# Nanobody variants against an Actinomycetota CBS domain-containing protein

The nanobody covered a largely helical surface of a CBS domain-containing protein from Actinomycetota, where hydrophobic side chains lay among arginines and glutamates beside a short loop. All structures and binding outcomes were computed, and none was measured.

Target sequence: MATIGDVMTKDVVTLSSDSTVSDAAQVMVQGGFGSVIVVHGRILLGILTERDVLRAAASEEDLRSASVERWMTPDPDTSGPDLDTEEAAGLMLSRGYRHLPVVVDGDLVGMASLRDVLSARIARR

Starting nanobody: QVQLVESGGGLVQAGGSLRLSCAASGFTFDIQVLAWFRRAPGKEREFVAAIDYDTGVTFYTDSVKGRFTISRDHAKNTVSLQMNSLRPEDTAVYYCAAIGERPLSNRLEFYWGQGTRVTVSA

Co-folded model of the target and the binder:
Amino acid sequence: MATIGDVMTKDVVTLSSDSTVSDAAQVMVQGGFGSVIVVHGRILLGILTERDVLRAAASEEDLRSASVERWMTPDPDTSGPDLDTEEAAGLMLSRGYRHLPVVVDGDLVGMASLRDVLSARIARR
Amino acid sequence: QVQLVESGGGLVQAGGSLRLSCAASGFTFDIQVLAWFRRAPGKEREFVAAIDYDTGVTFYTDSVKGRFTISRDHAKNTVSLQMNSLRPEDTAVYYCAAIGERPLSNRLEFYWGQGTRVTVSA
């Protein structure tokens, strides 16, 4: 059976917790990402999305000084690498997640998209 | 605008079968998944079954595996849920959903039907 660890992207683009929303926006634009993972060292702290950037921009706050930590979704749901892809799909669909961070003992080790999970099911067939 | 219309709900005896159908139209986003959810009285809406729009790969919540079958007819743009060996705990309003990815977002986009009621009597 395929697991999240089998299909995840291991080279996850992250930002440190002291980064600005402007830094996040630049990373998203340059990389074509809809979200970035916020970390302290290897420890996952949160997810910042383009919607969060828009909310920050709609505030009166200067994005060049706005903290990603303030605007991110803290403590997102995560998975270990051994979660079965069928279970992962159910979780993601139930919660509306496009991406699922993968952690081991609190350390971020990868990220899987719903597309990654669904593609693993194709390979099994 | 995506529109979803469920049909096929009704009253059925435990152990019986029922087939739900959902007509989908108006797709303006990149729809990735068609799915069925249900809401039992007093409970939150829960995932039941899904089918990948392009590949036809299916997914089921554990409580319905082996009893329910989701299928899709590309020509008629419909998704169906064949429900066999029904139990009283399957009693719920069943909702059809189209699920897509919004570009530049970590969230899935959900489009819901109005629901069709299924009652399974003991």

Numbering is sequential along each chain, not by antibody convention. Initially, the binder's CDR3 lay along target loop G96–R98, CDR2 covered target L118, R121 and I122, and binder V33, F47 and I99 met target L93. Each candidate was made from the best design so far, the incumbent, and replaced it only if ranked higher. Residues are the binder's unless assigned to the target.

## 1. E101Y

The binder bearing E101Y was predicted to stick to the target worse than the incumbent. In CDR3, E101 had formed a salt bridge with target R98. Losing that pairing plausibly hurt, although the variant could not be placed reliably.

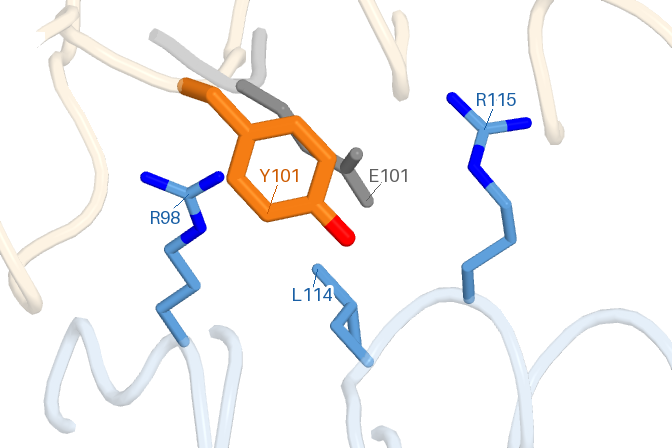
E101Y near target R98, L114 and R115, with the old side chain gray, the new one orange and target residues blue. Dashes in these pictures mark polar contacts in a single prediction; the text counts only contacts that most of the models share.

## 2. G56R

Predicted affinity for G56R was essentially unaltered. Neither residue made a steady target contact from this CDR2 position, so the added charge apparently found no partner.

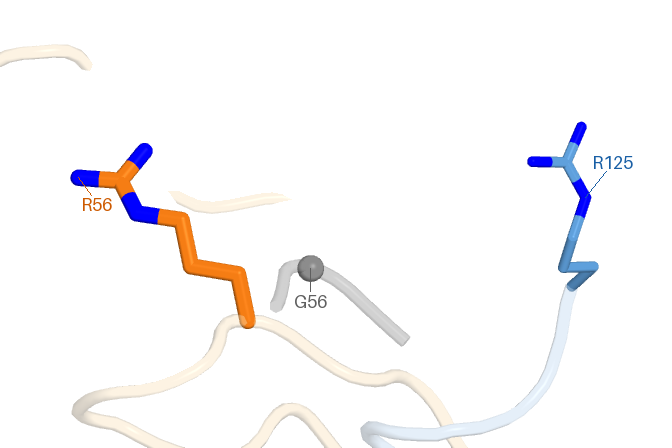
G56R with target R125.

## 3. V57I+E101Y+N106Y+R107L

For V57I+E101Y+N106Y+R107L, the computed strength of binding shrank. Beyond a conservative CDR2 change, the edits removed the E101 salt bridge and replaced CDR3 residues that had hydrogen-bonded to target H99 and the target R95 backbone. No dependable pose emerged, and no single edit could be blamed.

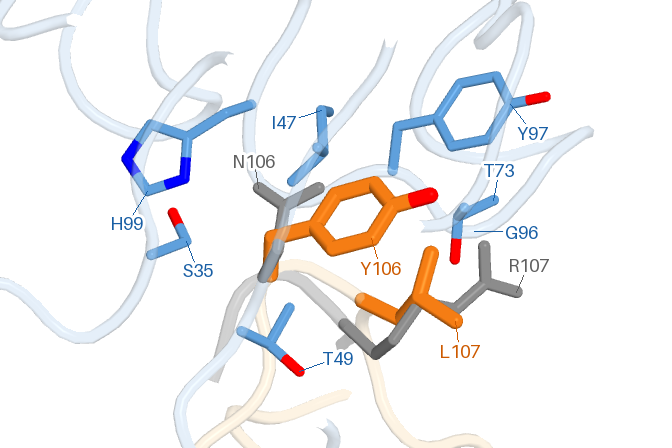
N106Y+R107L with target S35, Y97 and H99.

## 4. L108G

The binder bearing L108G was predicted to hold on about as well as the incumbent. In CDR3, L108 had nestled against target L93, L114 and the G96–R98 loop. Glycine lost that packing but kept the backbone hydrogen bond to target G96. New contacts, including a salt bridge from D54 to target R115, may have compensated.

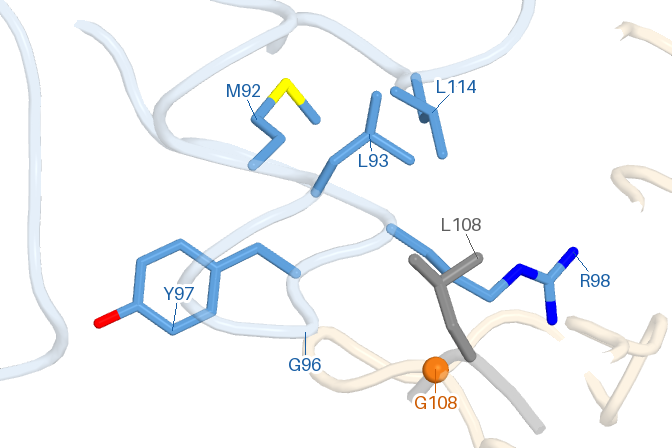
L108G with target L93, G96 and L114.

## 5. P103Q+L108F

Modelled affinity for P103Q+L108F stayed about level. F108 reproduced the leucine's contacts, and Q103 rested against target R98. Backbone hydrogen bonds gained at L104 perhaps offset losses that included the E101 salt bridge.

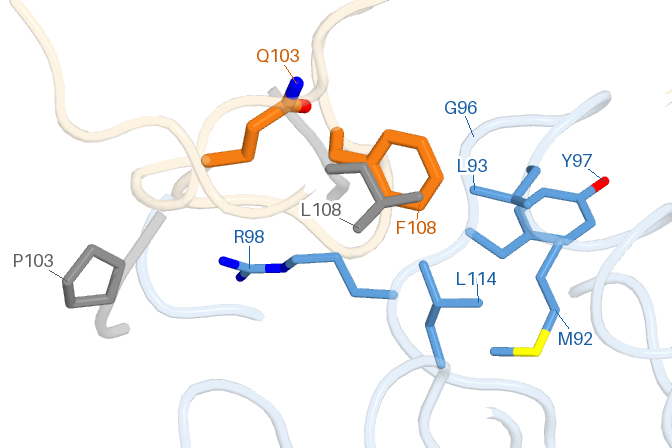
P103Q+L108F with target L93, R98 and L114.

## 6. L108N

For the L108N variant, predicted binding weakened, and its placement was uncertain. Since glycine had been tolerated, the likelier cost was burying a polar amide near target L93 and L114, rather than lost packing alone.

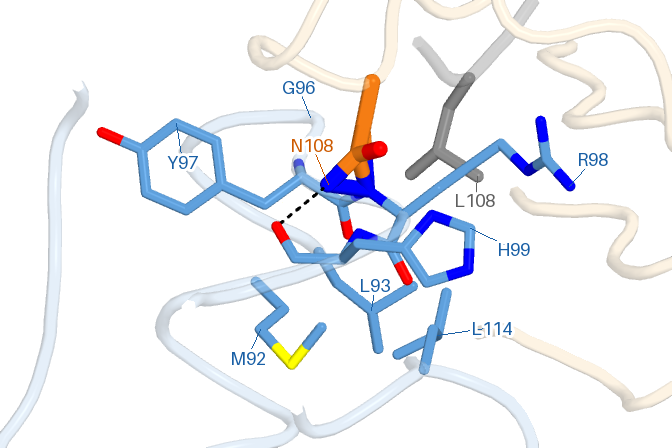
L108N with target L93, Y97 and L114.

## 7. E101R+L104F+S105G+L108E

The binder bearing E101R+L104F+S105G+L108E was predicted to stick less well than the incumbent. These CDR3 edits reversed the charge facing target R98, put an acid at a hydrophobic site, and replaced two residues touching target E50 and R98. Either charge change could have hurt, but the model was too uncertain to tell.

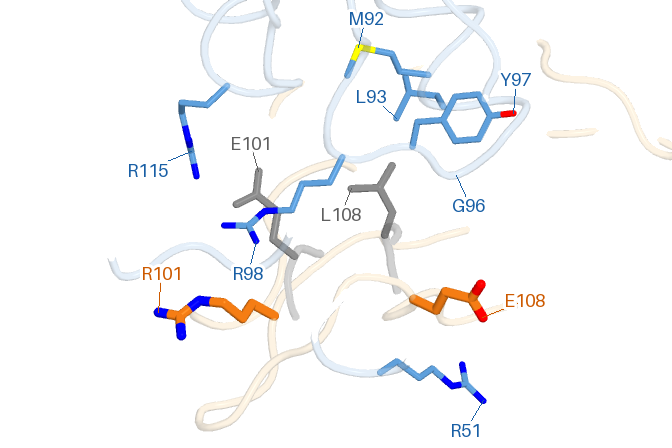
E101R+L108E, laid onto the earlier design's pose, with target L93, R98 and R115.

## 8. D30S+V33A+V57A+R102E

Predicted affinity for D30S+V33A+V57A+R102E was largely unchanged. In CDR1, position 30 still made no steady contact, and A33 lost the valine's packing against target L93. A57 still met target R121 and I122, while E102 gained a backbone hydrogen bond with target R51, so gains and losses may have balanced.

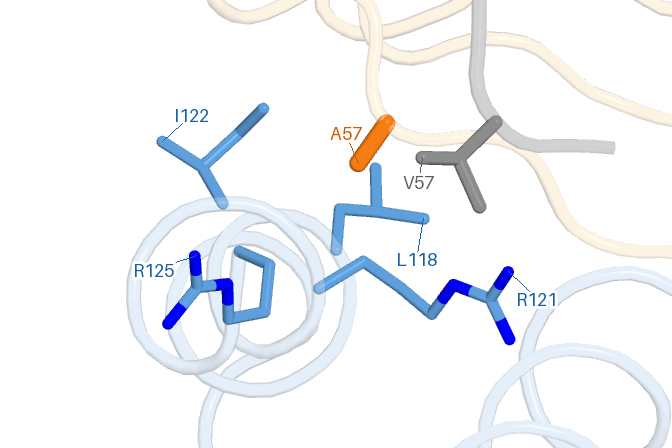
V57A with target L118, R121 and I122.

## 9. V33I+F59K+N106M+F110T

For V33I+F59K+N106M+F110T, computed binding strength fell. V33 and F110 had touched target L93, N106 had hydrogen-bonded to target H99, and F59 had covered target A89, L118 and R121. Exchanging two aromatic rings for polar side chains may have cost packing, though no trustworthy pose confirmed this.

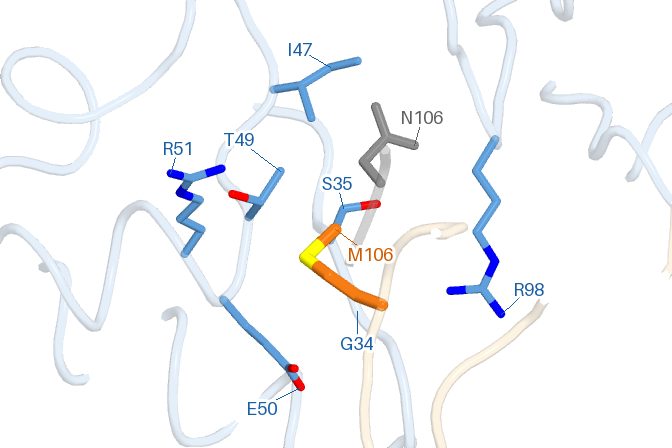
N106M, laid onto the earlier design's pose, with target S35, T49 and R98.

## 10. N106D

The binder bearing N106D was predicted to stick better and became the incumbent. This CDR3 residue kept its backbone pairing with target R98, shifted its packing from target S35 to T49, and lost its hydrogen bond to target H99. Those contacts did not explain the gain, though a negative charge may have suited the arginine-rich surroundings.

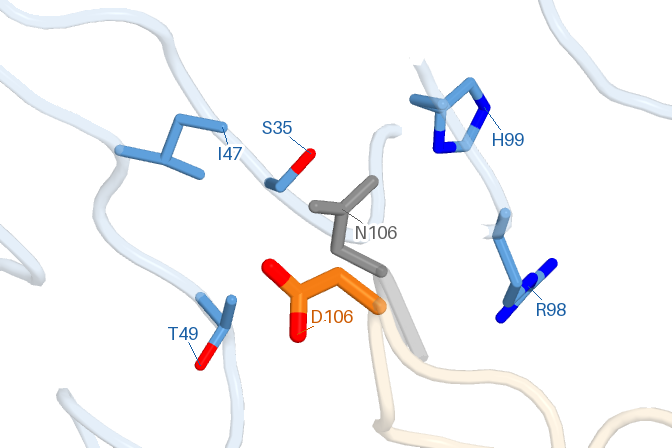
N106D with target S35, T49, R98 and H99.

## 11. L108Y

Predicted affinity for L108Y was severely compromised. The leucine had fitted against the target loop and target L114, whereas the variant found no convincing pose. Phenylalanine had been tolerated alongside P103Q, suggesting that the extra hydroxyl was too polar or bulky here.

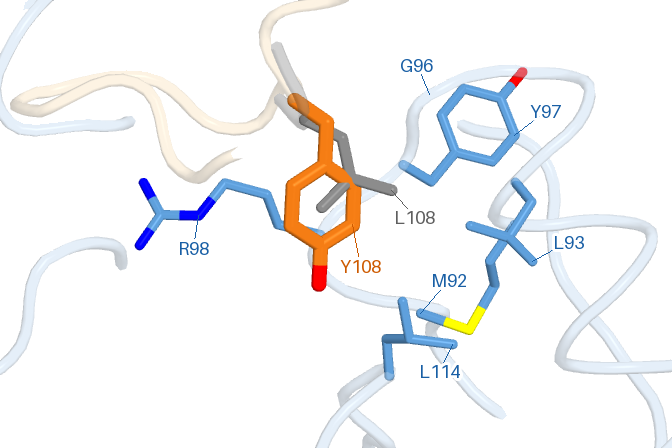
L108Y with target G96, Y97 and L114.

## 12. E101Y+F110Y

For E101Y+F110Y, computed binding strength grew greatly, and both edits were carried forward. F110 in CDR3 had leaned on target L93 and G96, and Y110 now hydrogen-bonded to the backbone of both. Y101 lay against target R98 without a salt bridge, while Q32 and L104 gained hydrogen bonds to target R115 and R51, respectively. Because E101Y alone had fared worse, Y110 was the likelier contributor, but it was never tested separately and the background had changed.

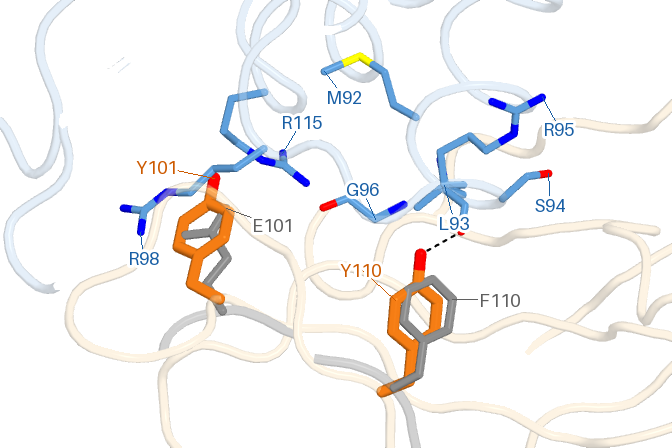
E101Y+F110Y with target L93, G96 and R98.

## 13. D52E+F59N+P103Y+L108Y

The binder bearing D52E+F59N+P103Y+L108Y was predicted to stick far worse than the incumbent, and its contacts could not be assigned. D52 in CDR2 had formed a salt bridge with target R115, F59 had supplied packing, and P103 had only grazed target R51. L108Y, already unfavorable alone, may have sufficed to cause the drop.

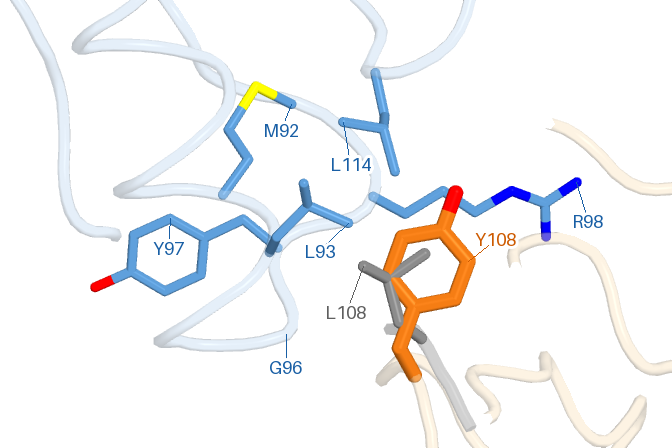
L108Y with target L93, R98 and L114.

## 14. D52Y+F59L+D106E+R107I

Modelled affinity for D52Y+F59L+D106E+R107I was sharply reduced. The edits removed the acid paired with target R115, trimmed a CDR2 packing residue, and changed both CDR3 neighbors at 106 and 107, which had hydrogen-bonded along the target loop. Their effects could not be separated, and the pose was unresolved.

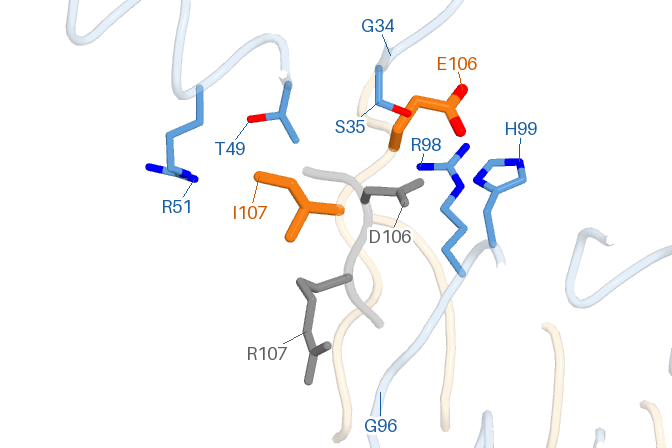
D106E+R107I, laid onto the earlier design's pose, with target G96, R98 and H99.

## 15. I99V+Y101D

For I99V+Y101D, predicted binding strength fell steeply. In CDR3, V99 still touched target L93, while D101 traded packing against target R98 for a salt bridge. L104 lost its backbone pairing with target R51. The shorter side chains may have supported CDR3 less well, but neither edit was isolated.

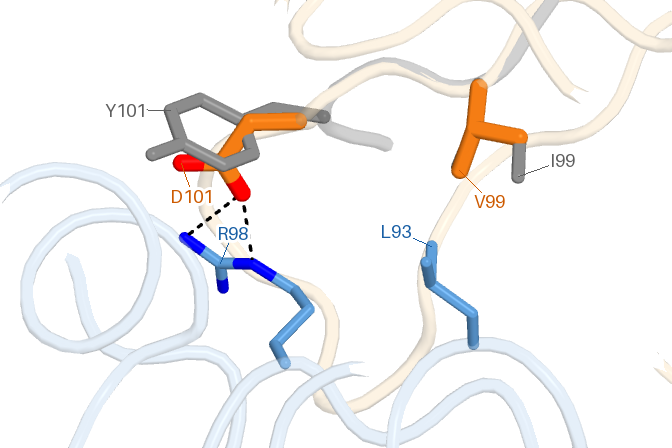
I99V+Y101D with target L93 and R98, the old binder laid onto the new pose.

## 16. V57A+F59I+Y101E+R102E

The binder bearing V57A+F59I+Y101E+R102E was predicted to stick better and replaced the incumbent. The restored E101 formed salt bridges with target R98 and R115, and E102 with target R51, although D52 lost its own. I59 preserved the phenylalanine's contacts, and A57 kept target R121 but released target I122. Charge pairing plausibly helped, yet V57A and R102E had also appeared in candidate 8 without a net gain.

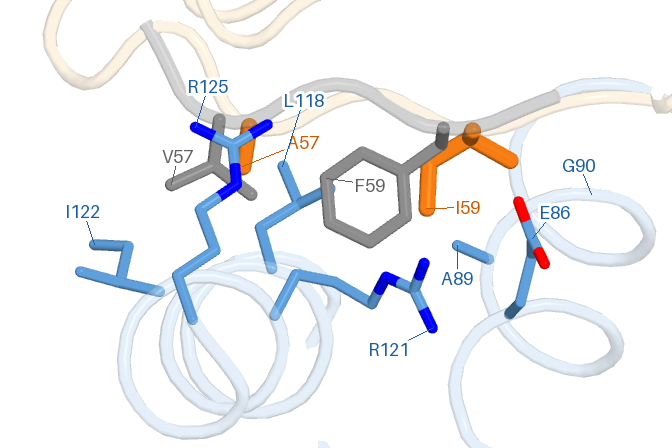
V57A+F59I with target E86, A89, L118 and R121.

## The resulting design and the target's preferences

Candidate 16 was the best overall. It differed from the start by V57A+F59I+R102E+N106D+F110Y and was predicted to bind far better.

Final sequence: QVQLVESGGGLVQAGGSLRLSCAASGFTFDIQVLAWFRRAPGKEREFVAAIDYDTGATIYTDSVKGRFTISRDHAKNTVSLQMNSLRPEDTAVYYCAAIGEEPLSDRLEYYWGQGTRVTVSA

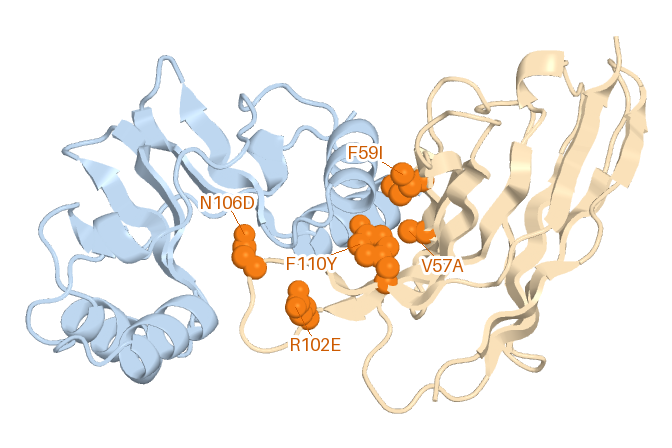
The final complex, with the target pale blue, the binder pale orange and side chains differing from the start as orange spheres.

The predictions favored a CDR3 that paired its backbone with target G96 and R98 and brought acids toward the surrounding arginines. Aspartate at 106 was the only improvement isolated by a single edit. Tyrosine at 110, bonding to the target backbone, and glutamate at 102, pairing with target R51, were supported only in combinations. Position 101 appeared to suit a side chain long enough to lie against target R98: glutamate or, in one context, tyrosine.

The favored designs also kept hydrophobic residues at 33, 47, 99 and 108 around target L93, and phenylalanine or isoleucine at 59 against target A89 and L118. At 108, the predictions supported keeping leucine, tolerated glycine or phenylalanine, and argued for avoiding asparagine, tyrosine and probably charged side chains.